The target was a DUF2769 domain-containing protein from Methanocella.

Target sequence: MDKFDRTVKELKRLEPQDKARKVQRYLVKCQCPSCPSYTDCAKSDNEGIFCLMGNSFRCINEIKGCNCPACPVESELSMKDDMYCMKGSEFENRYFNNLR

Starting binder: MLEELFEELKKAKSEEEILEVIYKIKKEMFSLLKELSKNPTEENAKLVYSKLDKIRNLVENWGAERGLAKKMEAMFPFFQ

Computed backbone of the complex, before any changes:
């Protein structure tokens, strides 16, 4: 169990209203809207926080840069990957890795 | 709105149809969180949380009926 797993486990222990408030804070801190790879399509569809909620459905198909290494959400949750908007969330990637 | 999305989820048969409805549900969840950010009163927090919890329950039940509970948990973190 790494630091990400411990942090998520602690977040899941919060009262439900505190979890919602915490996720809301992550949404505000998210750097994806300012990322070079973020498109007008993604903005119109209100996409974001891909590291937690999953890859873009159809609005981001090309990487033109990646803000994930500098993103406070990634550092607070001790995530180390990048390009979540194309690859899927940290949770999805860990789920698929465990199937293997 | 939520009821309509859940009925769409029940009707979806292909992986693409299912993913599209899941995307719409996530979009609704993000919209609720953005509304809370604009006016973070205790009353709004209770209302937003109630809607998020309803979404969580519906998605969990849908996944459990189809043997997809762990996949849905991975796709909807923090709301379970």
């Amino acid at each position: 169990m790494d630091k990400f797993d411990r942090t998520v486990k602690e977040l899941k222990r919060l009262e439900p209203q505190d979890k919602a408030r915490k996720v809301q804070r992550y949404l505000v801190k998210c750097q994806c809207p300012s990322c070079p790879s973020y498109t007008d399509c993604a903005k119109s569809d209100n996409e974001g926080i891909f590291c937690l909620m999953g890859n873009s459905f159809r609005c981001i198909n090309e990487i033109k840069g990646c803000n994930c290494p500098a993103c406070p959400v990634e550092s607070e949750l001790s995530m180390k990957d990048d390009m979540y908007c194309m690859k899927g969330s940290e949770f999805e990637n860990r789920y698929f890795n465990n199937l293997r | 709105m939520l009821e309509e999305l859940f009925e769409e989820l029940k009707k979806a048969k292909s992986e693409e149809e299912i993913l599209e409805v899941i995307y719409k549900i996530k979009k609704e969840m993000f919209s609720l969180l953005k509304e809370l950010s604009k006016n973070p009163t205790e009353e709004n927090a209770k209302l937003v949380y109630s809607k998020l919890d309803k979404i969580r329950n519906l998605v969990e039940n849908w996944g459990a009926e189809r043997g997809l509970a762990k996949k849905m948990e991975a796709m909807f973190p923090f709301f379970q």

All structures and changes in binding described here were computed predictions, untested by experiment.

## Mutant 1: L52Y

L52, in helix 3 of the binder, had no stable contact with the target. With tyrosine there, the mutant ranked about level with the starting design, which remained the baseline, the best design so far. The larger ring found no steady partner either, probably because this position lay outside the interface.

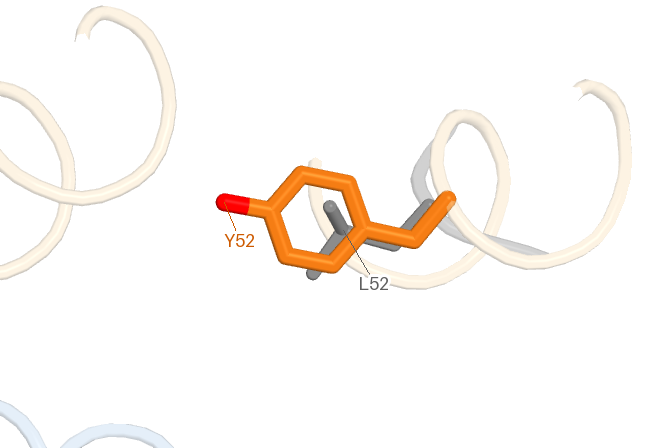
Binder replacement L52Y, with the old side chain overlaid in gray and the new one in orange; target residues, otherwise blue, are too distant to appear. Only one of the repeated predictions is pictured each time, with dashes for its possible hydrogen bonds; the text goes by what most predictions agree on, which may be fewer bonds.

## Mutant 2: A45M

The binder's A45, also in helix 3, only grazed target R21. Methionine was predicted to leave binding about the same and was not kept. It did pack against R21, but leaning on a flexible, charged side chain may have been worth little.

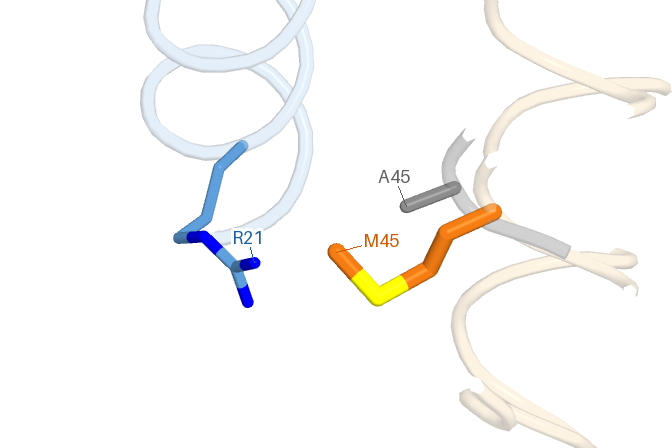
Binder replacement A45M beside target R21.

## Mutant 3: Y23I

In binder helix 2, Y23 hydrogen-bonded to target D45 and E47 and rested against both, as well as F57. Isoleucine left the ranking essentially unchanged, and the baseline stood. The new residue lost the hydrogen bonds and packed against target F57 and R58. Those bonds may have offered little net gain over bonding with water.

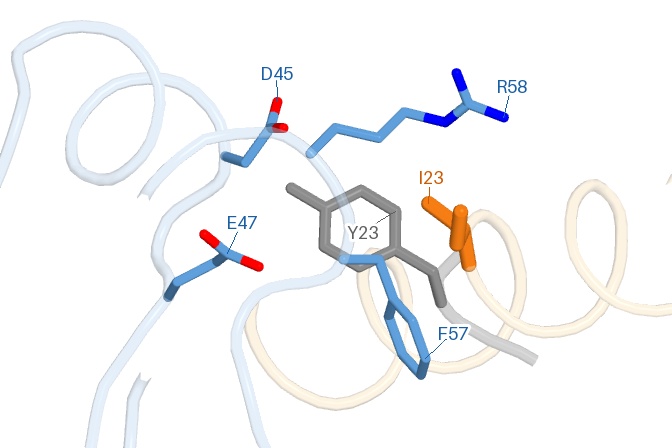
Binder replacement Y23I among target D45, E47, F57 and R58.

## Mutant 4: L19M

L19, a turn earlier in binder helix 2, lay just within reach of target F57. Methionine was expected to have little effect on affinity and was set aside. Its contact with F57 was equally marginal, consistent with an exchange of similar nonpolar residues at the rim.

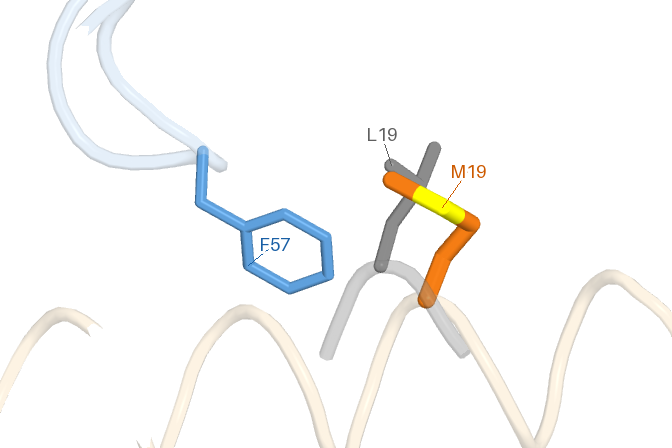
Binder replacement L19M near target F57.

## Mutant 5: Y49V

Y49 in binder helix 3 lay against target P16. The valine mutant ranked alongside the baseline and was not adopted. Valine still met P16 and also touched target Q17, suggesting that this contact did not require an aromatic ring.

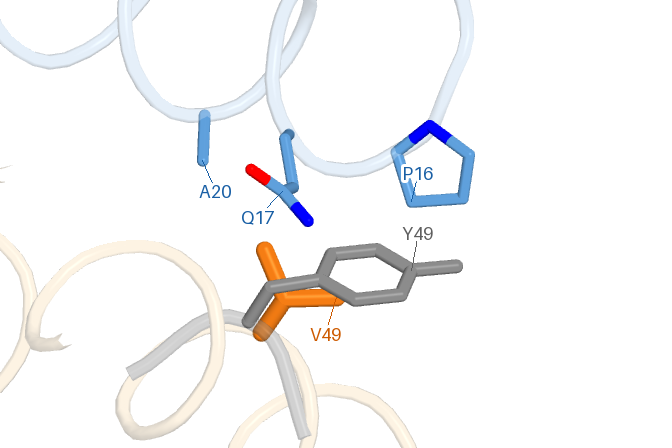
Binder replacement Y49V with target P16, Q17 and A20.

## Mutant 6: K71M

K71, in binder helix 4, packed against target Y95. Its replacement by methionine was predicted to boost binding, and this mutant became the baseline.

M71 reached both Y95 and F96 of the target. Methionine resembles the flexible stem of lysine but has no charge to strip of water, which probably suited these aromatic rings. Distant contacts also shifted: binder A45 and K46 settled against target P16, for example, while binder K34 left target L27.

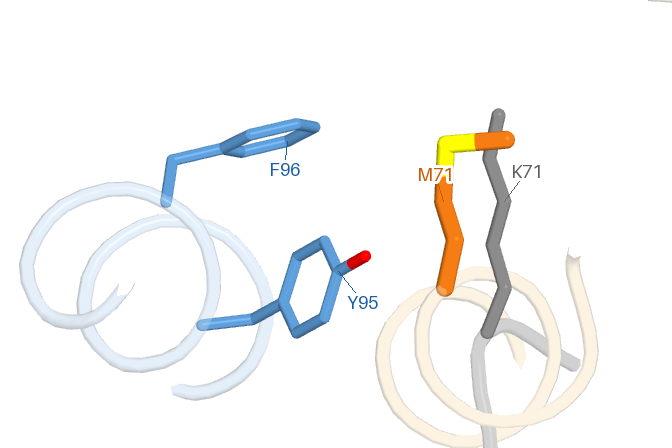
Binder replacement K71M beside target Y95 and F96.

## Mutant 7: Y23M

In the new baseline, binder Y23 hydrogen-bonded to target E47 and packed against E47 and F57. With methionine, the modelled interface neither improved nor deteriorated appreciably, so tyrosine stayed. M23 touched target N55 and F57, again suggesting that the tyrosine hydroxyl was dispensable.

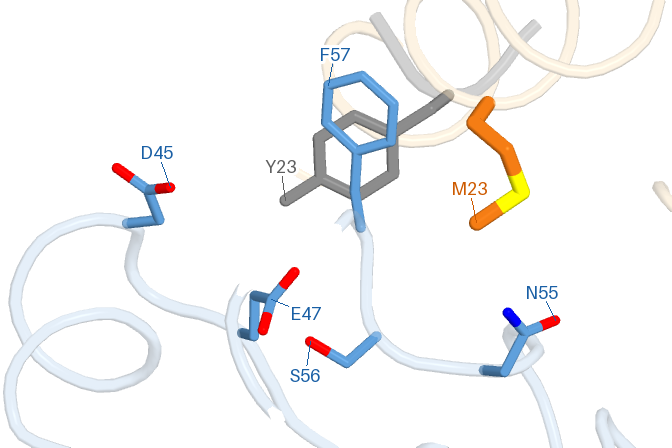
Binder replacement Y23M among target D45, E47, N55, S56 and F57.

## Mutant 8: M71E

The binder's M71 lay against target Y95 and F96. Glutamate in its place was expected to reduce affinity sharply, and methionine was retained.

E71 still packed against Y95 and even hydrogen-bonded to it, but lost F96. A carboxylate is costly to dehydrate beside aromatic rings, and the new bond apparently could not repay that cost. The original lysine, with its longer stem, may have held its charge clear more easily.

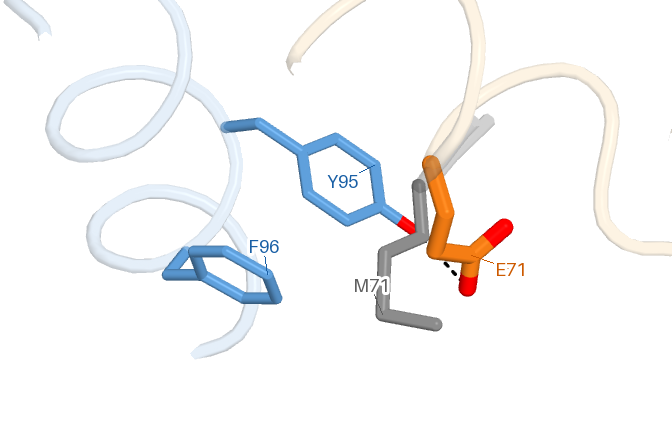
Binder replacement M71E beside target Y95 and F96.

## Mutant 9: F30H

F30, in binder helix 2, nestled among target L27, N46, G48, I49 and M53. The histidine mutant ranked worse and was dropped. H30 kept the first three contacts and hydrogen-bonded to the N46 backbone, but no longer met I49 or M53. The smaller, more polar ring was probably a poorer match for this hydrophobic patch.

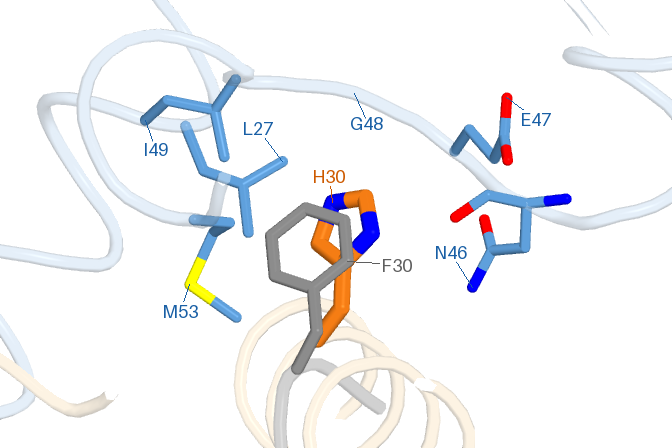
Binder replacement F30H among target L27, N46, E47, G48, I49 and M53.

## Mutant 10: S37L

Near the end of binder helix 2, S37 sat against target Q24 and hydrogen-bonded to it through the binder backbone. Leucine was predicted to diminish binding, so serine stayed.

L37 touched target Q24 and L27, but the hydrogen bond disappeared, as did the packing of binder A45 and K46 against target P16. The extra bulk may have pushed this end of the binder out of place.

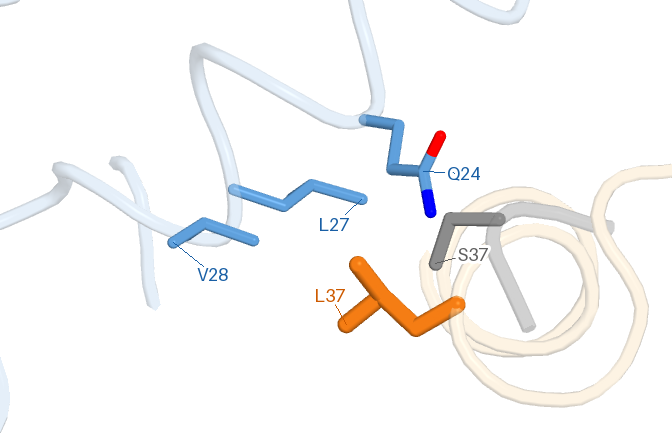
Binder replacement S37L with target Q24, L27 and V28.

## Mutant 11: K26Y

K26, in binder helix 2, formed a hydrogen bond to the backbone of target M53 and a salt bridge with target E92. With tyrosine, the modelled interface deteriorated severely, and the baseline was kept.

The mutant could not be placed reliably on the target, so its contacts offered no explanation. Plausibly, a rigid, neutral ring could neither fit the site nor satisfy both partners of the lysine's ammonium group.

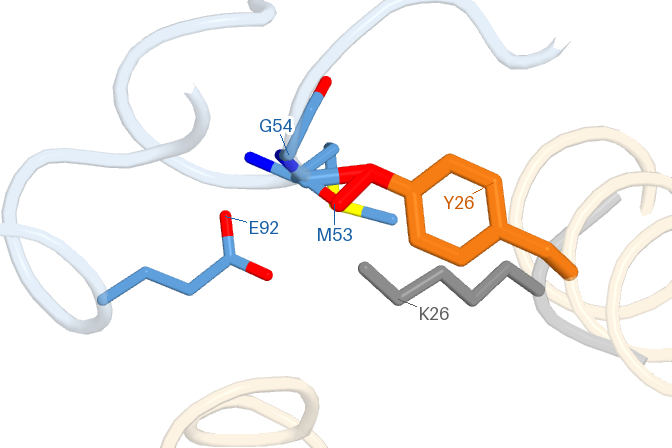
Binder replacement K26Y with target M53, G54 and E92.

## Mutant 12: T41N

T41, in the loop between binder helices 2 and 3, brushed target Q17. Asparagine made no clear difference to the ranking and was not carried forward. It too only skimmed Q17. Neighbouring binder P40 gained contacts with target R21 and Q24, apparently to little effect.

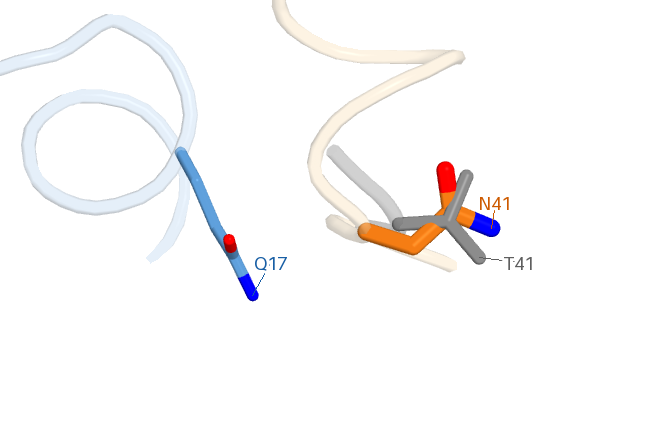
Binder replacement T41N near target Q17.

## Mutant 13: Y23N

Binder Y23 still engaged target E47 and F57. Asparagine was expected to leave affinity much as it was, and the baseline held. N23 retained only the F57 contact. Since isoleucine and methionine had also been tolerated, this position seemed to demand neither a ring nor a bond to E47.

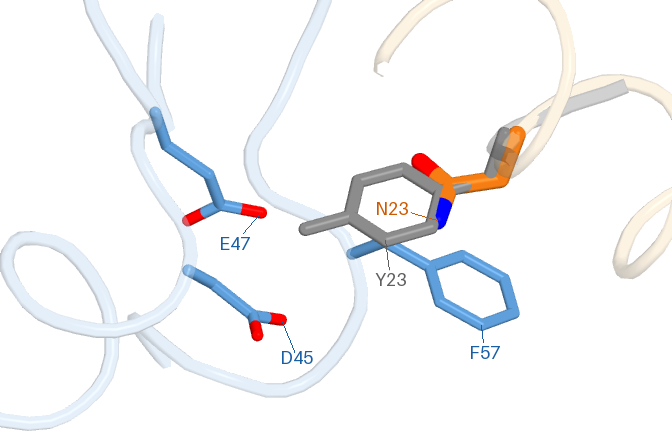
Binder replacement Y23N with target D45, E47 and F57.

## Mutant 14: P77E

P77, in binder helix 4, rested against target F91. Glutamate was expected to enhance affinity, and the replacement joined K71M in the baseline.

E77 preserved the F91 contact while packing against target K12 and forming a salt bridge with it. Binder Q80 also reached K12, and binder K34 gained contacts with target L27 and the N46 backbone. Charge pairing was the likely benefit, although removing a proline may also have eased the helix.

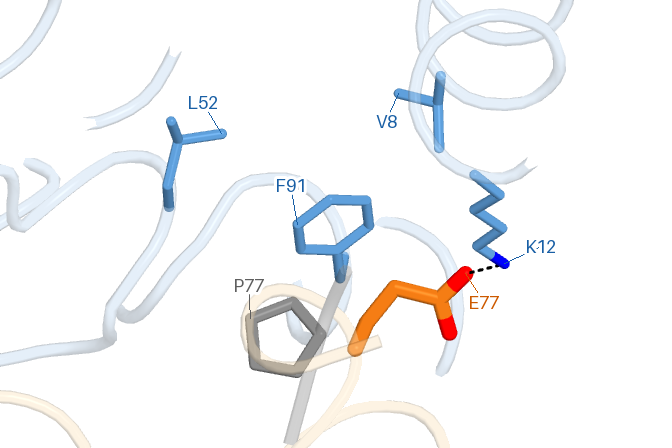
Binder replacement P77E among target V8, K12, L52 and F91.

## Mutant 15: E42K

E42, at the start of binder helix 3, made only glancing contact with target Q17. Reversing its charge with lysine had little effect on predicted binding, and glutamate stayed. K42 was just as peripheral, and neither residue had a charged partner on the target, which probably explained the indifference.

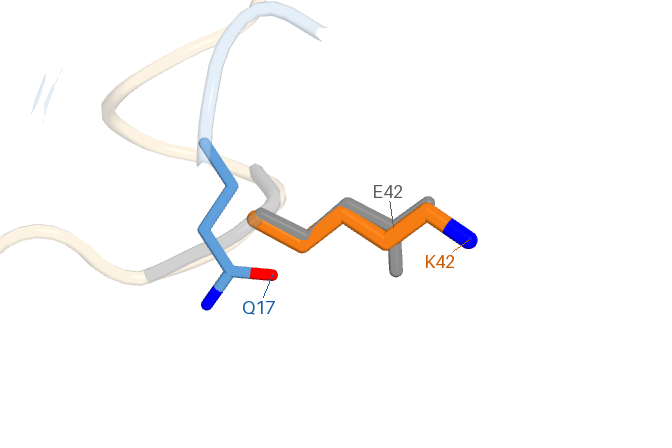
Binder replacement E42K near target Q17.

## Mutant 16: A74V

A74, in binder helix 4, touched target Y95. The valine mutant ranked about even with the baseline and did not displace it. V74 reached target F91 and E92 as well as Y95, but binder M75 lost its own contact with E92, so gain and loss may have cancelled.

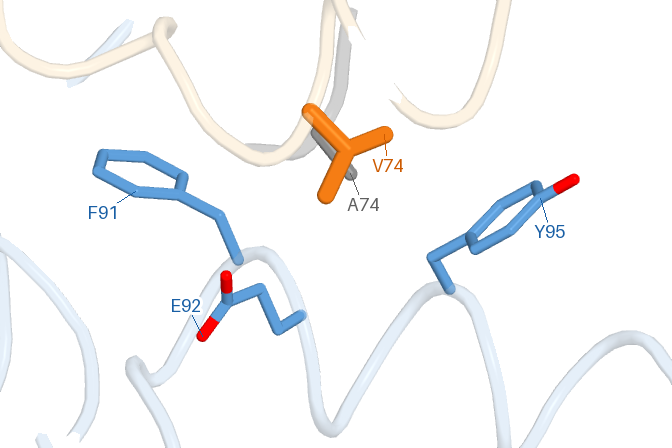
Binder replacement A74V with target F91, E92 and Y95.

## The final design and the target's preferences

The best design overall was K71M+P77E, which ranked far better than the starting binder and had a confidently predicted interface.

Final binder: MLEELFEELKKAKSEEEILEVIYKIKKEMFSLLKELSKNPTEENAKLVYSKLDKIRNLVENWGAERGLAKMMEAMFEFFQ

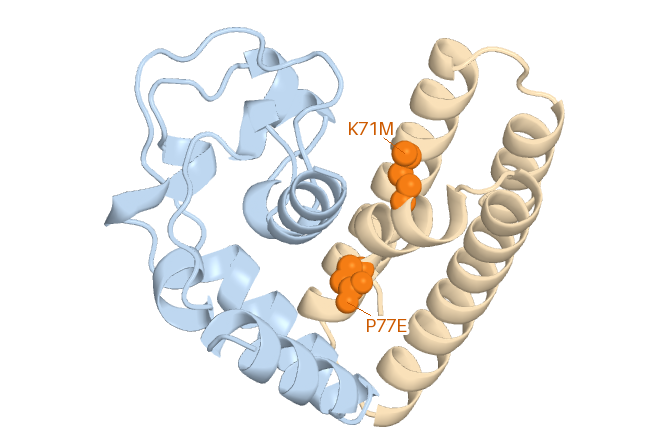
The final complex, with the target in pale blue, the binder in pale orange and the side chains of K71M+P77E as orange spheres.

The predictions favored an interface carried mainly by binder helices 2 and 4. In helix 2, they preferred lysine at 26 to link target E92 with the M53 backbone, a hydrophobic ring at 30 to cover target L27, I49 and M53, and a small residue at 37 beside target Q24. Each of these preferences rested on a single alternative. In helix 4, they favored a flexible nonpolar side chain at 71 against target Y95 (the F96 contact did not persist in the final model) and an acidic one at 77 to pair with target K12.

Binder position 23 accepted varied side chains, all of which kept contact with target F57, while the replacements tried at 19, 41, 42, 45, 49, 52 and 74 made little difference. The choices to avoid in the binder, by these predictions, were above all tyrosine at 26 and a negative charge at 71, followed by a polar ring at 30 and added bulk at 37. At both 30 and 71, a new hydrogen bond did not appear to make up for lost nonpolar packing.